Side-chain choices for an antibody Fv against ParM

This site on the chromosome segregation protein ParM, from Enterobacteriaceae, poses a mixed chemical problem. Its helices offer hydrophobic side chains interspersed with charges, while its loops and acidic tail offer polar groups that need new partners when they leave water. The binder is an antibody Fv. All structures and binding changes described here are computational predictions rather than experimental observations.

Target sequence: MNNANMLEDGTEHRLERFSRIQKDALVLLLLCKEKGTAIVPFTRLLGFINSVPDCQVVAESNLRKSLKTLQQNGYVWKYRNKNDLTVSFELTSSGELQATSFRVRRLEAWGQADE

Starting design: VH: QVQLVQSGAEVKKPGSSVKVSCKASGGTFSKLTISWVRQAPGQGLEYLGWINLKYDIIKYNEKFKGRVTITADKSTSTAYMELSSLRSEDTAVYYCARIATYSRNRPYFSYWGQGTMVTVSS VL: DVVMTQSPLSLPVTLGQPASISCRSSQSEIAILFYGGFYWFQQRPGQSPRRLIYKISDRDSGVPDRFSGSGSGTDFTLKISRVEAEDVGVYYCMQMLGGSSTFGQGTKLEIK

In silico complex, binder last:
Amino acid sequence: MNNANMLEDGTEHRLERFSRIQKDALVLLLLCKEKGTAIVPFTRLLGFINSVPDCQVVAESNLRKSLKTLQQNGYVWKYRNKNDLTVSFELTSSGELQATSFRVRRLEAWGQADE
Amino acid sequence: QVQLVQSGAEVKKPGSSVKVSCKASGGTFSKLTISWVRQAPGQGLEYLGWINLKYDIIKYNEKFKGRVTITADKSTSTAYMELSSLRSEDTAVYYCARIATYSRNRPYFSYWGQGTMVTVSS
Amino acid sequence: DVVMTQSPLSLPVTLGQPASISCRSSQSEIAILFYGGFYWFQQRPGQSPRRLIYKISDRDSGVPDRFSGSGSGTDFTLKISRVEAEDVGVYYCMQMLGGSSTFGQGTKLEIK
């Protein structure tokens, strides 16, 4: 898995395009990490993404699919609690870099970052 | 250091328009985000909108939809705010400012113009 | 429609004592950070406002460390640990959400 994302010159092979749900999930995980919660339960992520005003409701299945794709491409770690089967997610190093990039671009587009 | 210098006070009749200018000096105008904020006498602050000059993005407070126009002239380093269909409740000090942005890599500075008093009276 | 309520509107404080100013938003801390920002401003008598806090809790350069900001859920707070005479003025919270901004009503801080 990890080596499948590396090119011969050391450049990591990454997703060329991200869906809106994938971008939102990455940025939400970054924000949660900044607030002291690096490992975030799926249900909490679903609640956060649907608590944002003026946004289309994100179905549970769509978020699961988006997180699966992010995990398969090395942007998030997936954890499963053995006792209650709760699923949680954490940014990888690549995921954190990508989430940071999306957050900066969003801030610039909304007039909250400039030179 | 960036300075924002605004045009002088104006007295206007109801139904007319006013255009306030905001000239930036001492910095890189074409990369700034300039916000417009007003304050009626004895009242609080009210956001009108902003322009991001790097990407040419403009956002307005929906309360003023259709009455506020924000523009800029990069060749003169000047931003403008025009308010049309003036009413007496538009009497206020109008500020241009850089207030909603921050940089991750250097000290964060915000700047406010000196304010422009606009009085709307018959 | 985003609603933001600031309290108290008037805050008399004894010199050297702490002060606390609250803003309540219809939107949570995470939603605001995800789509925007949250700020505190000070306007001293006869002056233009100045920014004290951005990103809920980060102080601007040159702002004394007696000022601190925090947020939890929909509640946001500016604290002054020891009020000084120069702190007299009106304090405003402001939220930006999707590029749209709303100020609180203001809190007038006075020395008793």

Binder residues carry H: for the heavy chain or L: for the light chain and are numbered sequentially along each chain. Residues without a prefix belong to the target. Each candidate is made from, and compared with, the template, meaning the best design so far.

The first candidate carries H:p.Asn52His in CDR-H2, where the asparagine only grazes Glu108 and Ala113. It is a poorer predicted binder, and the starting design remains the template. The variant cannot be placed reliably on the target, so the cause is uncertain, though the larger ring may be hard to accommodate in this template.

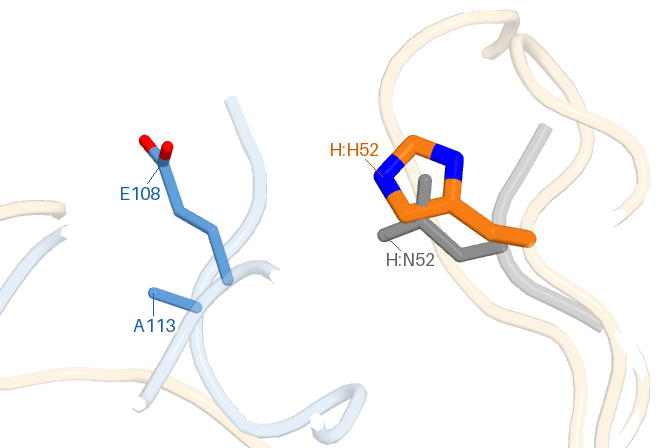
H:p.Asn52His overlaid on the template pose, with the old side chain gray, the new one orange, and target Glu108 and Ala113 blue. Here and below, any dashes link polar atoms that lie close in one sampled model; the text goes by what most predictions agree on, which may be fewer bonds.

In CDR-H3, H:p.Thr101Val replaces a threonine that lies against Gln112, Ala113 and Asp114 and hydrogen bonds to Asp114. Predicted binding is about the same, and the substitution is not kept. Valine makes a main-chain hydrogen bond with the Gln112 backbone, which may offset the loss of the hydroxyl.

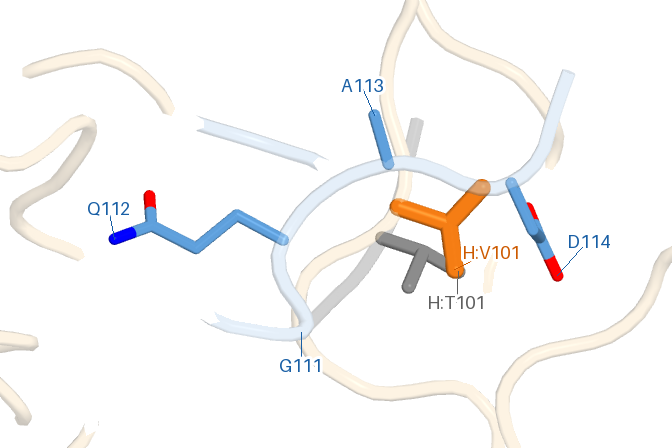
H:p.Thr101Val with Gly111, Gln112, Ala113 and Asp114.

H:p.Ile57Phe enlarges a CDR-H2 residue that rests on Ala109. The change is computed to be neutral, so the template stays. Phenylalanine meets the same alanine, while H:Tyr55 loses its packing against Glu108. The extra bulk apparently finds nothing more to bury.

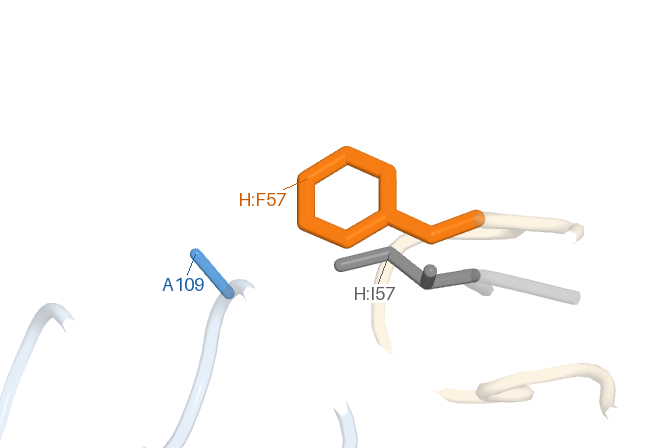
H:p.Ile57Phe beside Ala109.

The next candidate pairs L:p.Tyr35His with L:p.Gly36Tyr in CDR-L1. The original tyrosine contacts Val52, Cys55 and Trp110, and the glycine backbone hydrogen bonds to Gln112. The pair underperforms badly in silico and is dropped. Its binding geometry is uncertain. Lost hydrophobic contact or crowding at the glycine could be responsible, but the two cannot be separated.

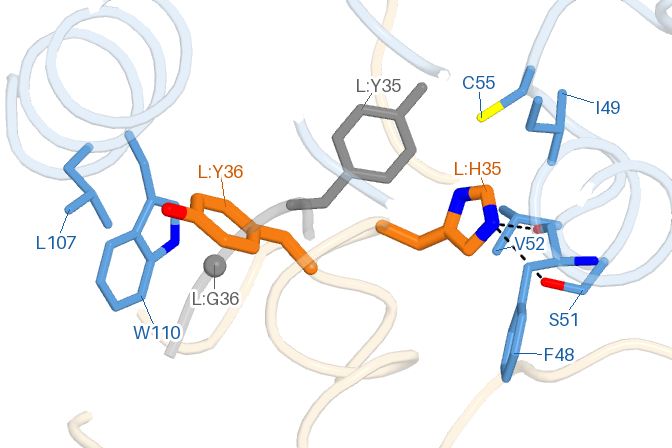
L:p.Tyr35His and L:p.Gly36Tyr among target residues including Val52, Cys55, Leu107 and Trp110.

L:p.Gly37Arg alters the neighboring glycine, whose backbone also hydrogen bonds to Gln112. This candidate is expected to be a much weaker binder and is set aside. No dependable complex emerges. Arginine plausibly lacks room here, or the loop needs a conformation that comes most easily to glycine.

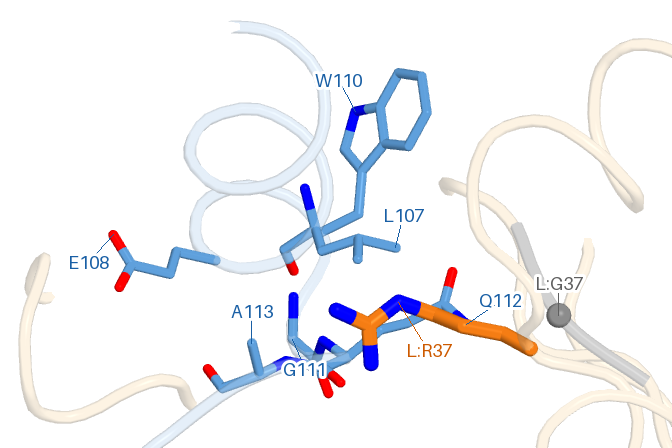
L:p.Gly37Arg overlaid on the template pose near Leu107, Trp110 and Gln112.

With L:p.Glu29Ala, CDR-L1 exchanges a glutamate that forms a salt bridge with Lys35 for alanine. The candidate ties with the template in silico and does not replace it. Alanine has no lasting target contact, but H:Ala100 now meets Ala113, and H:Thr101 trades packing on Ala113 and Asp114 for hydrogen bonds to the Gln112 backbone. Either the bridge is worth little or these shifts compensate.

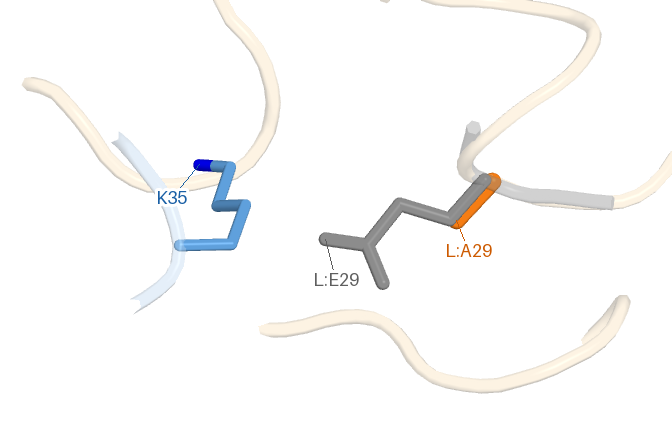
L:p.Glu29Ala beside Lys35.

L:p.Tyr35Pro comes together with L:p.Gly98Ser. The tyrosine sits against Val52, Cys55 and Trp110, while the CDR-L3 glycine just brushes Trp110. The combination is computed to be highly unfavorable and is discarded. Its contacts cannot be assigned with confidence. Proline removes the aromatic ring and constrains the backbone, which could distort CDR-L1, although serine may contribute too.

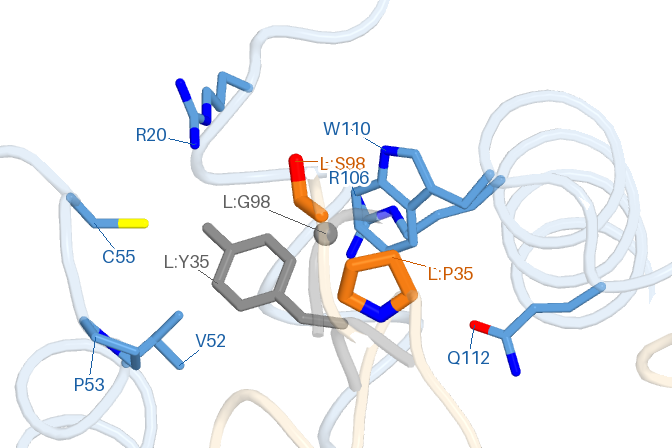
L:p.Tyr35Pro and L:p.Gly98Ser overlaid on the template pose near Val52, Cys55 and Trp110.

Another candidate combines H:p.Thr33Ser with H:p.Thr101Val. In CDR-H1, H:Thr33 touches Gly111 and bonds to Asp114 through its backbone, while H:Thr101 lies along Gln112 to Asp114. Expected binding holds level, and neither substitution is retained. Serine hydrogen bonds to the Gly111 backbone and valine rests on Asp114. Ala109 loses H:Ile57 but gains H:Asn52 and H:Tyr55, suggesting an exchange of contacts of similar worth.

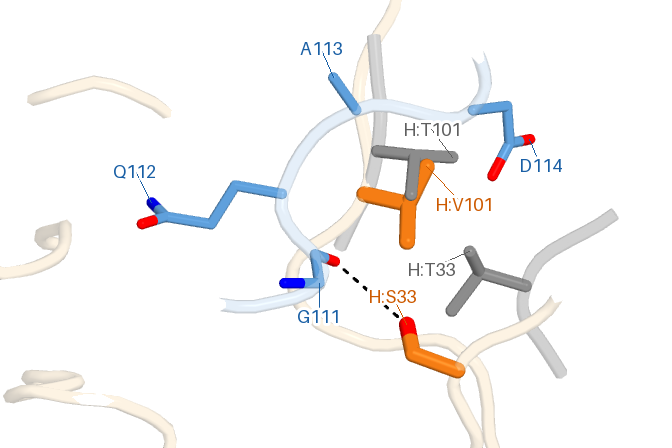
H:p.Thr33Ser and H:p.Thr101Val with Gly111 through Asp114.

L:p.Gly36Leu and L:p.Met96Pro change two partners of Gln112: the glycine that bonds to it and a CDR-L3 methionine that leans against it. The result is a poorer predicted binder, so the template stands. No trustworthy pose is available. Added bulk or a restricted backbone could each disturb the fit around the glutamine.

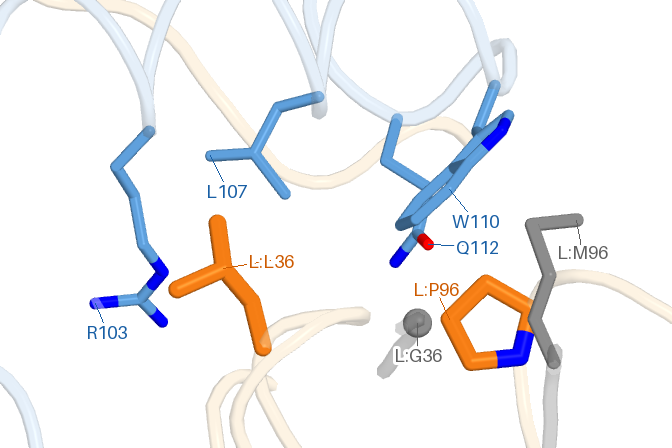
L:p.Gly36Leu and L:p.Met96Pro overlaid on the template pose with Arg103, Leu107, Trp110 and Gln112.

Two tyrosines change in H:p.Tyr55Gly with H:p.Tyr102Phe. The first packs against and hydrogen bonds to Glu108, and the second touches Leu107 and pairs backbones with Gln112. The candidate performs about equally in silico and is not adopted. Glycine makes no persistent contact, and phenylalanine only skims Leu107, Gln112 and Ala113. H:Thr101 and L:Tyr35 also lose some packing, so the contacts do not explain the tolerance.

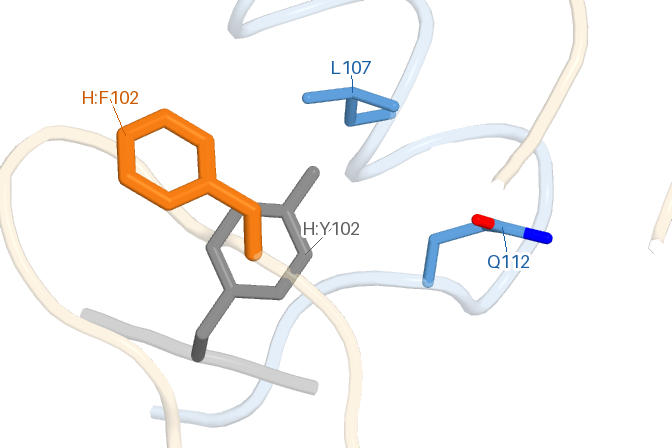
H:p.Tyr102Phe with Leu107 and Gln112.

H:p.Thr101Asp and L:p.Gly36Gln replace the threonine bonded to Asp114 and the glycine bonded to Gln112. This pair is expected to bind more weakly and is left behind. With no reliable structure, repulsion between the new carboxylate and Asp114 is one possible cause, and a side chain in place of glycine is another.

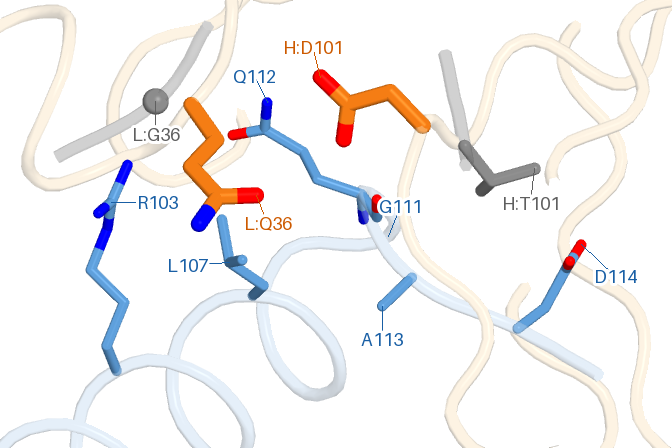
H:p.Thr101Asp and L:p.Gly36Gln overlaid on the template pose near Leu107, Gln112 and Asp114.

L:p.Met96Asn puts a short amide where methionine lies against Gln112. It is a better predicted binder and becomes the template. Asparagine keeps that contact, H:Ala100 gains Ala113, and H:Thr101 swaps its packing on Ala113 and Asp114 for a backbone pairing with Gln112. A small polar neighbor may suit the glutamine better. Similar CDR-H3 shifts accompany the neutral L:p.Glu29Ala, so they may not be the whole reason.

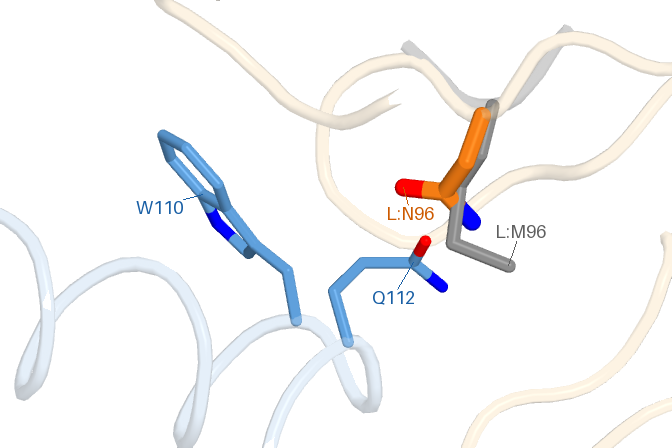
L:p.Met96Asn with Trp110 and Gln112.

On this template, H:p.Asn52His is tried with L:p.Gly98Lys. The asparagine has only glancing contact with Glu108 and Ala113, as does the glycine with Trp110. The candidate outperforms the template in silico, and both substitutions are carried forward. Histidine nestles against Glu108 and Asp114 and hydrogen bonds to the Ala113 backbone, lysine lies on Trp110, and L:Phe34 loses Arg106. Both new residues seem to fill underused space. Since histidine alone is unfavorable in the starting design, its value may depend on context, and neither substitution can take sole credit.

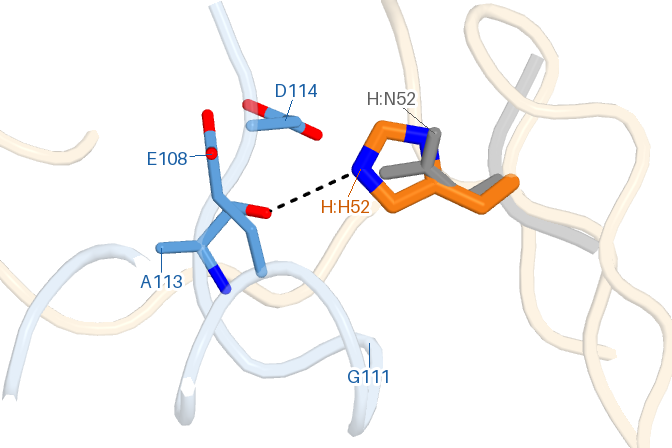
H:p.Asn52His with Glu108, Gly111, Ala113 and Asp114.

L:p.Lys98Tyr then exchanges the lysine on Trp110 for an aromatic residue. This is computed to be unfavorable, and lysine stays. Tyrosine still contacts Trp110, but H:Lys31 and H:Lys54 lose their salt bridges with Glu115. New packing of H:Tyr108 on Glu115 and L:Phe34 on Arg106 apparently fails to compensate. The lysine's charge may also matter near acidic Asp54.

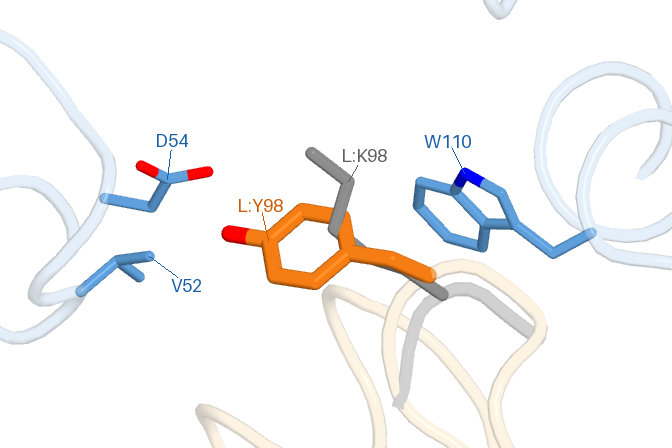
L:p.Lys98Tyr with Val52, Asp54 and Trp110.

L:p.Gly36Lys changes only the glycine, which in this template lightly touches Leu107 and Trp110. The candidate is a far poorer predicted binder and is rejected. It has no well-defined pose. Tyrosine, leucine and glutamine here also belong to losing candidates, which suggests a need for glycine's small size or backbone freedom.

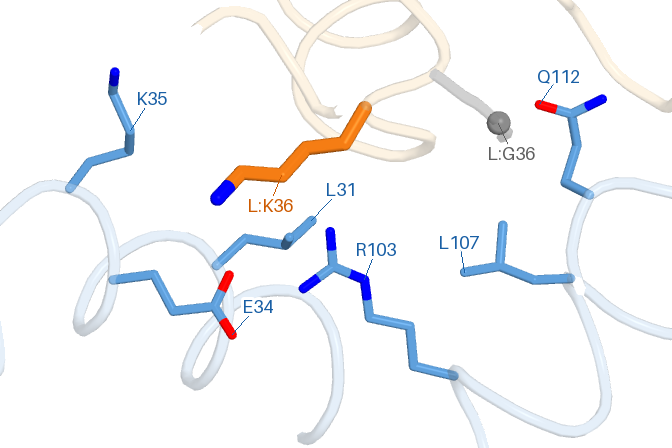
L:p.Gly36Lys overlaid on the template pose near Leu31, Arg103, Leu107 and Gln112.

H:p.Arg104Gly is paired with L:p.Glu29Asp. The CDR-H3 arginine has no stable target contact, whereas the glutamate lies against Lys35 in a salt bridge. A much weaker binder is expected, and the template is unchanged. No credible complex is available to explain this. Glycine might loosen CDR-H3, or aspartate might perturb CDR-L1. Losing the bridge alone seems insufficient, given the earlier tolerance of alanine.

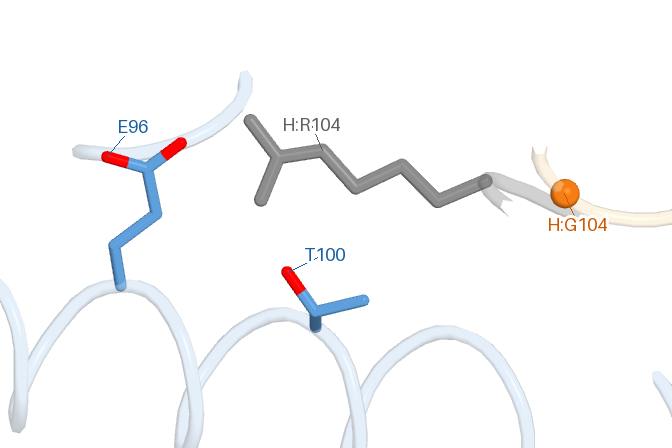
H:p.Arg104Gly overlaid on the template pose with target Glu96 and Thr100.

L:p.Tyr35Arg replaces the tyrosine that now rests on Val52 and Trp110. The substitution is computed to be favorable and is kept. Arginine runs along Val52 and Pro53 and forms a salt bridge with Asp54, while L:Ile30 gains contact with Leu31 and Lys35. Its long chain probably preserves packing while adding a complementary charge, enough to outweigh a new approach of L:Lys98 to the similarly charged Arg20.

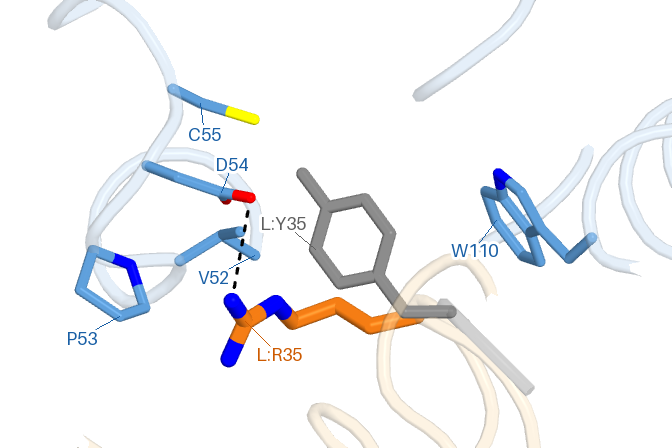
L:p.Tyr35Arg with Val52, Pro53, Asp54, Cys55 and Trp110.

The best design overall carries H:p.Asn52His, L:p.Tyr35Arg, L:p.Met96Asn and L:p.Gly98Lys. It is a far better predicted binder than the start, and its interface is modelled with confidence.

Final design: VH: QVQLVQSGAEVKKPGSSVKVSCKASGGTFSKLTISWVRQAPGQGLEYLGWIHLKYDIIKYNEKFKGRVTITADKSTSTAYMELSSLRSEDTAVYYCARIATYSRNRPYFSYWGQGTMVTVSS VL: DVVMTQSPLSLPVTLGQPASISCRSSQSEIAILFRGGFYWFQQRPGQSPRRLIYKISDRDSGVPDRFSGSGSGTDFTLKISRVEAEDVGVYYCMQNLKGSSTFGQGTKLEIK

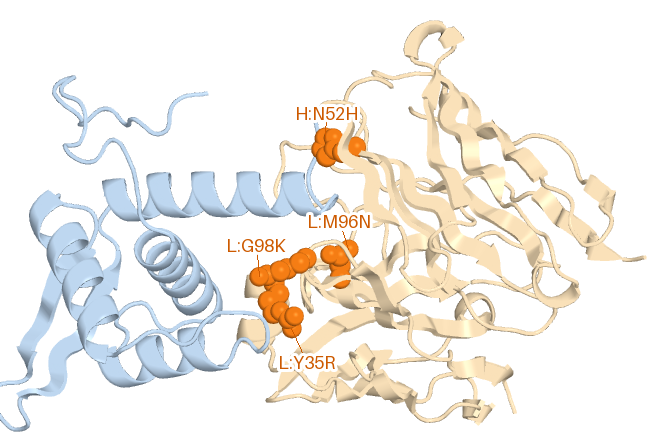
The whole final complex, with the target pale blue, the binder pale orange, and side chains that differ from the start as orange spheres.

The predictions favor a binder that meets the acidic tail with positive charges and hydrogen bonds. H:Lys31 and H:Lys54 pair with Glu115, H:Arg98 pairs with Asp114, and H:His52, in this background, bonds to the Ala113 backbone. Gln112 is held by L:Tyr39, the H:Tyr102 backbone and a small amide at L:Asn96. The helical patch around Leu31 takes hydrophobic side chains from L:Ile30, L:Leu33 and L:Phe34, although no candidate tests these. Long, basic residues suit L:Arg35 and L:Lys98, which pack against Val52 and Trp110 respectively and both reach Asp54.

The predictions also favor keeping L:Gly36 and L:Gly37 free of bulky side chains. They argue against tyrosine in place of L:Lys98 and, from paired substitutions only, against proline in the light-chain contact loops and against changing H:Arg104 to glycine alongside L:p.Glu29Asp. Phenylalanine at H:Ile57, valine at H:Thr101 and alanine at L:Glu29 are tolerated in the starting design but bring no computed gain.